Biochemist: The target is a cyclic nucleotide-binding domain-containing protein from Nitrospinaceae: MDNHFITFNKDEIIFLEGQSSDCAYIIESGKVGIYREDSLGNRFLVRELGNKELFGEMSLIDKYPRSATAIALKNTRCMIVERSRFDYMTKFHPHFTVSLIKSLTERLRATIARLNKAEPSRKGGLAIKTTVSDYYDIKGG

The starting nanobody, numbered sequentially along its chain, is: QVQLQESGGGLVQPGGSLRLSCAASGSIDGILGRGWYRQPPGKQREWVATIFANGKTQYADSVKGRFAISRDNAKNTVYLQMNDLKPEDTAVYYCNAFTRLWNSWGQGTQVTVSS

Modelled complex:
């Protein structure tokens, strides 16, 4: 199965909050900002993501529309993780699924800690840098 | 900053067509794209189509091939041509305009597809 790659120029939108999609992305090179919108329409940078990090996976897990906007912060090359590939990995590579759960748990704990302490200075949030990219890109790209 | 006004909604029979317009006034500097969302009765708002500053377009799968987004930069207006309308296209349609830092919305226009 061939890996599909896509490139984004700086400031290019990768996906918009509310869009439906059946894919996620792994950063091969570059940087991505994850933004959420407040009730007044202002966007806040939640996380910055770098090489080997996965994003956009929540739509594959819960089938809901994109919960955030992803924007390339510099020239960025991503591997596309299509739903069929994601489903294959969860079916045949249970360690992949455990790694994903661990990463989401770490994100949840960081969010809870932030809410309890009201920490305004935590820029970019907690990035998911997990073994998930290792399972997906074992043979190199 | 940017003010958006939708128009062109109405009642249409299945298989019919409508064209929605979204006129923008105010500052458009730094806009990365403009688009359309819709909120069907009793459901959450869902994405329909986007036209980016570089001219690229994207569509939700449910409308691909039937809807076309376009823009007229001289009139600062974005359009949504909706063809082969179906009852499930019934919704309030909202246009938006966005930059990296903000997302502005229009007030919405009702589209009803019913026999």
């Amino acid at each position: 199965m061939d890996n599909h790659f896509i490139t984004f120029n700086k400031d290019e939108i990768i996906f918009l909050e509310g869009q439906s999609s059946d894919c996620a992305y792994i950063i091969e090179s570059g940087k991505v900002g994850i933004y959420r919108e407040d009730s007044l329409g202002n966007r806040f940078l939640v996380r910055e993501l770098g090489n080997k990090e996965l994003f956009g996976e929540m739509s594959l897990i819960d089938k809901y529309p994109r919960s955030a906007t992803a924007i390339a912060l510099k020239n960025t090359r991503c591997m596309i993780v299509e739903r069929s590939r994601f489903d294959y990995m969860t079916k045949f590579h249970p360690h992949f699924t455990v790694s994903l759960i661990k990463s989401l748990t770490e994100r949840l704990r960081a969010t809870i800690a932030r809410l309890n302490k009201a920490e305004p200075s935590r820029k970019g949030g907690l990035a998911i840098k997990t073994t998930v990219s290792d399972y997906y890109d074992i043979k190199g790209g | 900053q940017v003010q958006l006004q939708e128009s062109g909604g109405g009642l249409v029979q299945p298989g019919g067509s409508l064209r929605l317009s979204c006129a923008a006034s105010g500052s458009i500097d730094g806009i990365l794209g403009r688009g359309w969302y819709r909120q069907p009765p009793g459901k959450q708002r869902e994405w329909v189509a986007t036209i980016f500053a570089n001219g690229k377009t994207q569509y939700a799968d449910s409308v691909k091939g039937r809807f076309a987004i376009s823009r007229d930069n001289a009139k600062n207006t974005v359009y949504l041509q909706m063809n082969d309308l179906k009852p499930e296209d019934t919704a309030v349609y909202y246009c938006n305009a966005f930059t990296r830092l903000w997302n502005s919305w229009g007030q919405g226009t009702q589209v009803t597809v019913s026999s």

Structural biologist: Every structure and outcome here is a computed prediction, not a laboratory measurement.

Biochemist: What does L32R+N103F do to the nanobody?

Structural biologist: It is predicted to impair binding severely. In CDR1, L32 only grazes target D11 and I13, while N103 in CDR3 hydrogen-bonds to target E37 and pairs backbones with target G41. Phenylalanine cannot make a side-chain hydrogen bond, which may contribute, but the candidate has no reliable pose to inspect.

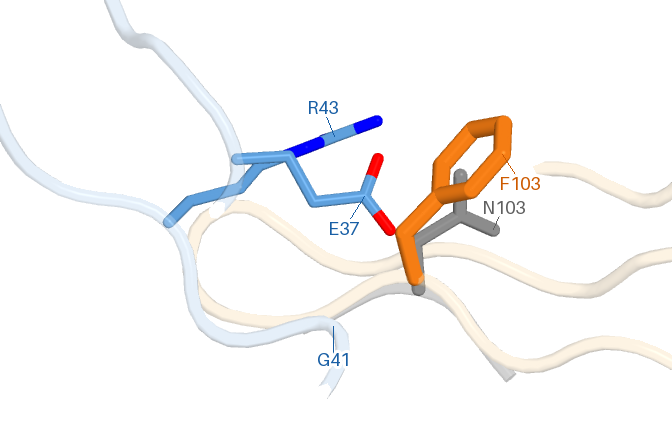
N103F overlaid on the earlier pose near target E37, G41 and R43, with the old side chain gray, the new one orange and target residues blue. Here and below, any dashes link polar atoms that lie close in one sampled model; the text follows the consensus of the predictions, so the two can differ.

Biochemist: What about F98L+T99R, both in CDR3?

Structural biologist: That comes out behind in the prediction, so the starting sequence remains the working design. F98 rests against target I13, L16 and R43, and the T99 backbone bonds to that arginine. The candidate's placement is uncertain, and I cannot separate losing the ring from adding a positive charge.

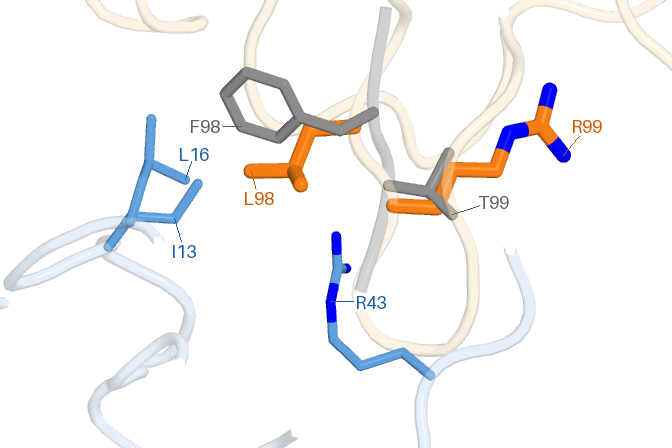
F98L+T99R beside target I13, L16 and R43.

Biochemist: And T99N alone?

Structural biologist: The predicted effect is positive, and this becomes the working design. N99 keeps the backbone hydrogen bond to target R43, while binder K56 loses its salt bridge to target E12. These contacts don't explain the gain.

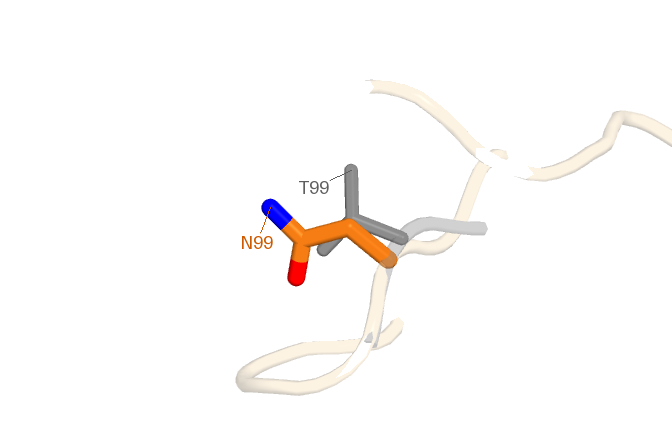
T99N, with no target residue near enough to draw.

Biochemist: How does L32P+R100K+W102I fare?

Structural biologist: It is about level by the score and is not kept. Like R100, K100 forms a salt bridge with target D11 and touches target I71, but it misses target Y35. P32 gives up target I13, and residue 102 still only brushes target G41, N42 and R43. Contacts from binder F98 to target R43 and binder W105 to target E37 also go, with little apparent net cost.

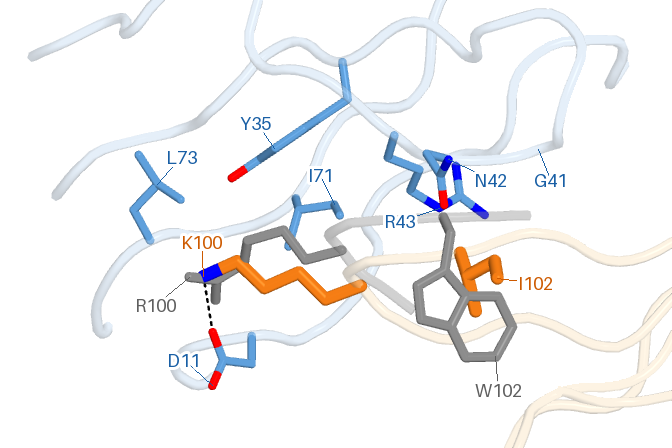
R100K+W102I among target D11, Y35, G41, N42, R43 and I71.

Biochemist: What happens with F98L+R100Q+L101T?

Structural biologist: It is predicted to improve binding, and all three substitutions carry forward. L98 still covers target I13 and L16, though no longer R43. Q100 replaces the salt bridge to target D11 with a hydrogen bond and stays against target Y35 and I71. T101 loses the backbone pairing with target R43, while binder L32 gains target I71. Apparently neither the ring at 98 nor the charge at 100 is essential, though no single substitution can take the credit.

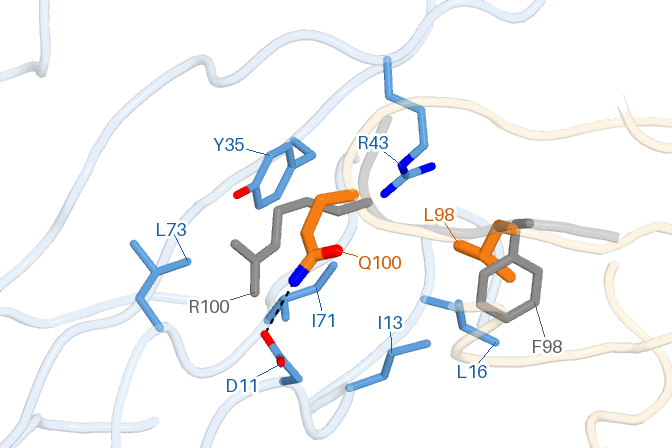
F98L+R100Q with target D11, I13, L16, Y35, R43 and I71.

Biochemist: How about G33W+T50E+Q100I+T101V?

Structural biologist: It is far inferior by the score, with no dependable pose. In the working design, G33 lies just beside target I13, T50 in CDR2 touches target L16, Q100 bonds to target D11, and T101 skims target R43. Tryptophan might crowd the site, or glutamate might put charge against a hydrophobic surface, but four simultaneous substitutions leave the cause open.

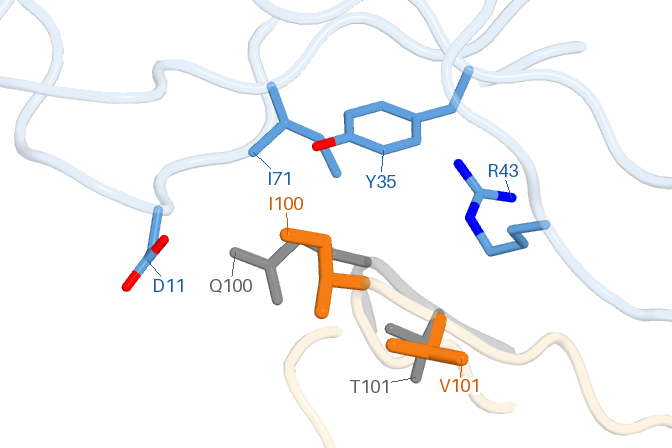
Q100I+T101V overlaid on the earlier pose near target D11, Y35, R43 and I71.

Biochemist: And L32S+L98K+Q100A+T101I?

Structural biologist: The predicted effect is strongly negative, and the nanobody cannot be placed with confidence. L32 and L98 both lean on target I13, while Q100 reaches target D11, Y35 and I71. Serine and alanine would offer less packing surface, and lysine would bring charge to the nonpolar patch at target I13 and L16. Either could matter.

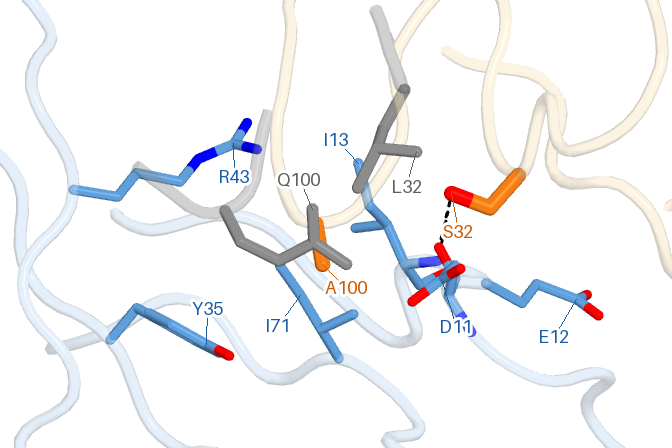
L32S+Q100A near target D11, I13, Y35 and I71.

Biochemist: What does L98N+N99P+N103S give?

Structural biologist: It comes out far behind in the prediction. It alters three CDR3 contact points together: L98 against target I13 and L16, N99 bonded to target R43, and N103 bonded to target E37. Without a trustworthy pose, I can't say which contacts survive or rule out any substitution individually.

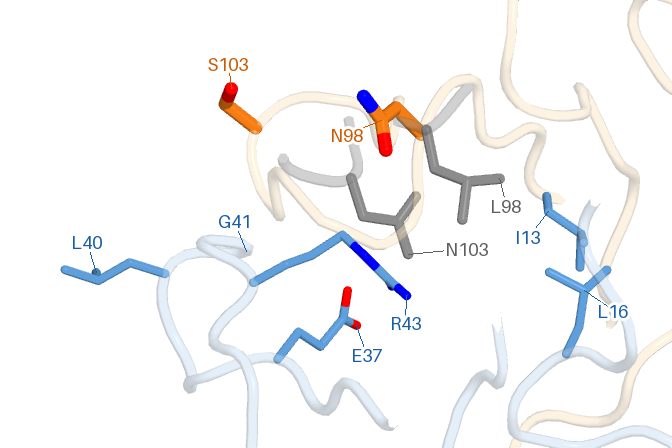
L98N+N103S overlaid on the earlier pose beside target I13, L16, E37 and R43.

Biochemist: What about W102R+N103S?

Structural biologist: The pair is inferior by the score and is set aside. W102 hardly meets target R43, whereas R102 hydrogen-bonds to target N42 and the target L40 backbone. S103 keeps the bond to target E37 and pairs backbones with target G41, but lacks asparagine's packing. Binder Q100 gains a backbone bond to target R43 and leaves target Y35. The lost packing may outweigh the added bonds in this setting.

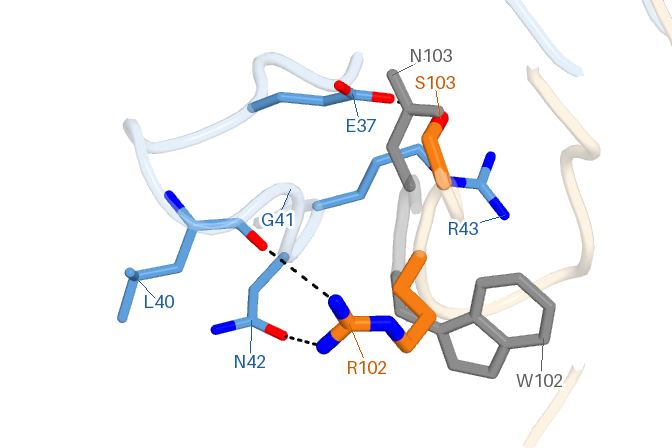
W102R+N103S with target E37, L40, G41, N42 and R43.

Biochemist: How does G33Y+N99L+Q100P+W102Y compare?

Structural biologist: It is predicted to impair binding greatly, and no clear pose emerges. G33 and W102 make only light contact beforehand, while N99 bonds to target R43 and Q100 to target D11. Proline at 100 removes that polar side chain and could distort the loop, and bulk at 33 is again a suspect.

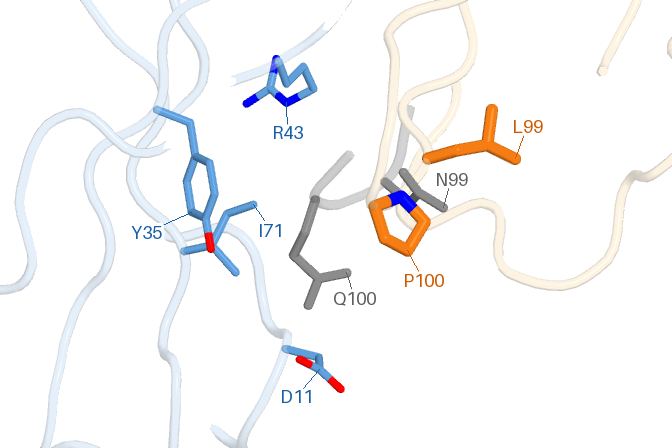
N99L+Q100P overlaid on the earlier pose near target D11, Y35, R43 and I71.

Biochemist: And T101Q+W102Q?

Structural biologist: This falls far behind in the prediction, without a credible bound arrangement. T101 and W102 only graze target R43, so their contacts don't account for so large a drop. An effect on the shape of CDR3 is possible.

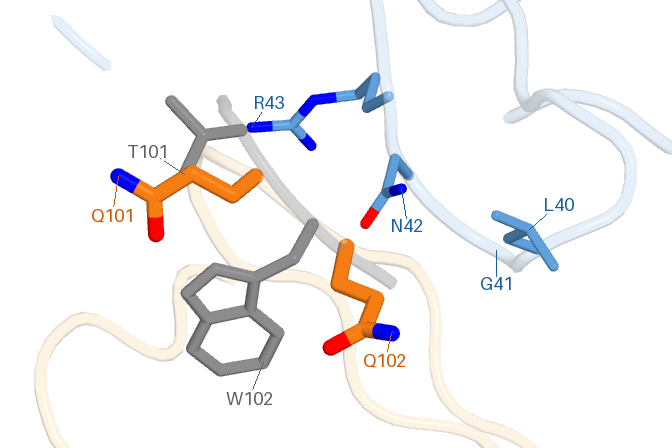
T101Q+W102Q beside target L40, G41, N42 and R43.

Biochemist: What comes of F52Y+Q100I+W102R+N103S?

Structural biologist: It is superior by the score and becomes the working design. In CDR2, Y52 keeps the ring on target I13, leaves target L16 and adds a hydrogen bond to target Q19. I100 retains target Y35 but loses D11 and I71. R102 bonds to target L40, N42 and R43, and S103 to target E37, G41 and R43. Binder L98 picks up target R43, while framework Y37 loses its bond to the target E17 backbone. Since W102R+N103S alone is unfavorable, F52Y, Q100I or both seem to tip the balance.

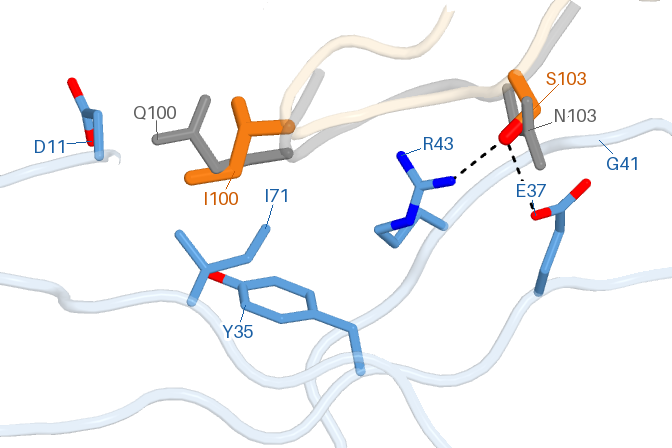
Q100I+N103S with target D11, Y35, E37, G41, R43 and I71.

Biochemist: What is the effect of L32K+L98N?

Structural biologist: It comes out ahead in the prediction, and both substitutions stay. K32 lies against target D11 and I13 as leucine does, and its charge may suit the aspartate, though no salt bridge appears. N98 gives up target I13, keeps target L16 and R43, and adds a hydrogen bond to that arginine. Elsewhere, framework W47 gains target S20, binder I100 shifts from target Y35 to D11, binder T50 leaves target L16, and binder S103 loses its bond to target R43. L98N also appears in a much poorer candidate, so its sequence context seems to matter.

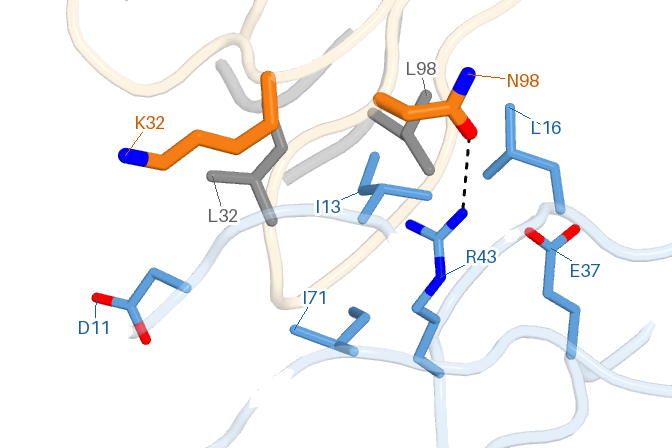
L32K+L98N near target D11, I13, L16 and R43.

Biochemist: How about Y52S+N98E+R102L?

Structural biologist: The predicted effect is sharply negative, leaving the pose unresolved. Serine removes the tyrosine that meets target I13 and Q19, and leucine cannot reproduce arginine's side-chain bonds to target L40 and N42. Glutamate at 98 might attract target R43, but would also put charge beside target L16. Their separate costs are unknown.

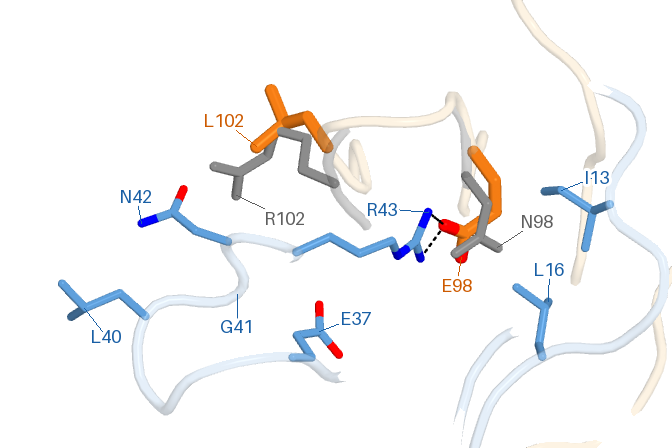
N98E+R102L among target L16, L40, N42 and R43.

Biochemist: And I28T+N99P?

Structural biologist: Predicted binding is essentially unchanged, so the working design stands. Residue 28 in CDR1 has no consistent target contact either way. P99 preserves the backbone bond to target R43, presumably through its carbonyl, since proline lacks an amide hydrogen.

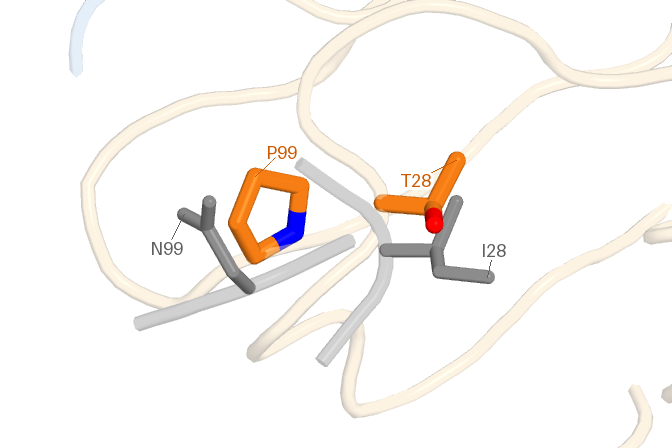
I28T+N99P, with no target residue near enough to draw.

Biochemist: Which design is best overall?

Structural biologist: The one carrying L32K+F52Y+F98N+T99N+R100I+L101T+W102R+N103S, which has a confidently modelled interface and comes out far ahead of the start in the prediction: QVQLQESGGGLVQPGGSLRLSCAASGSIDGIKGRGWYRQPPGKQREWVATIYANGKTQYADSVKGRFAISRDNAKNTVYLQMNDLKPEDTAVYYCNANNITRSSWGQGTQVTVSS

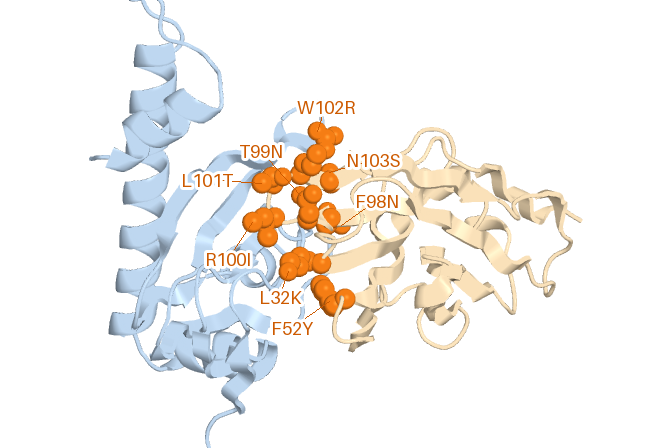
The whole final complex, with the target pale blue, the binder pale orange and side chains that differ from the start as orange spheres.

Biochemist: So what does this target want from a binder?

Structural biologist: The predictions favor a CDR3 that hydrogen-bonds along target E37 and L40 through R43. Binder residues 99, 101 and 102 hold target R43 through their backbones, so loop shape probably matters alongside side-chain chemistry. The favored combination has an amide at 98 for target R43, arginine at 102 for target L40 and N42, and a small hydrogen-bonding residue at 103 for target E37.

Around target D11, I13 and I71, they favor side chains with enough carbon to pack: lysine or leucine at 32, an aromatic ring at 52, and a residue such as isoleucine at 100, where charge is optional. In the best design, binder T50, Y52 and Q58 also hydrogen-bond to target Q19, binder W47 rests on target Q19 and S20, and binder Y37 bonds to the target E17 backbone.

They disfavor candidates with bulky rings at 33 or 103, charge at 50 or 98, much smaller side chains at the packing positions, or glutamines at both 101 and 102. Those warnings all come from combined substitutions, and a substitution found in a poor combination can still belong in a better one.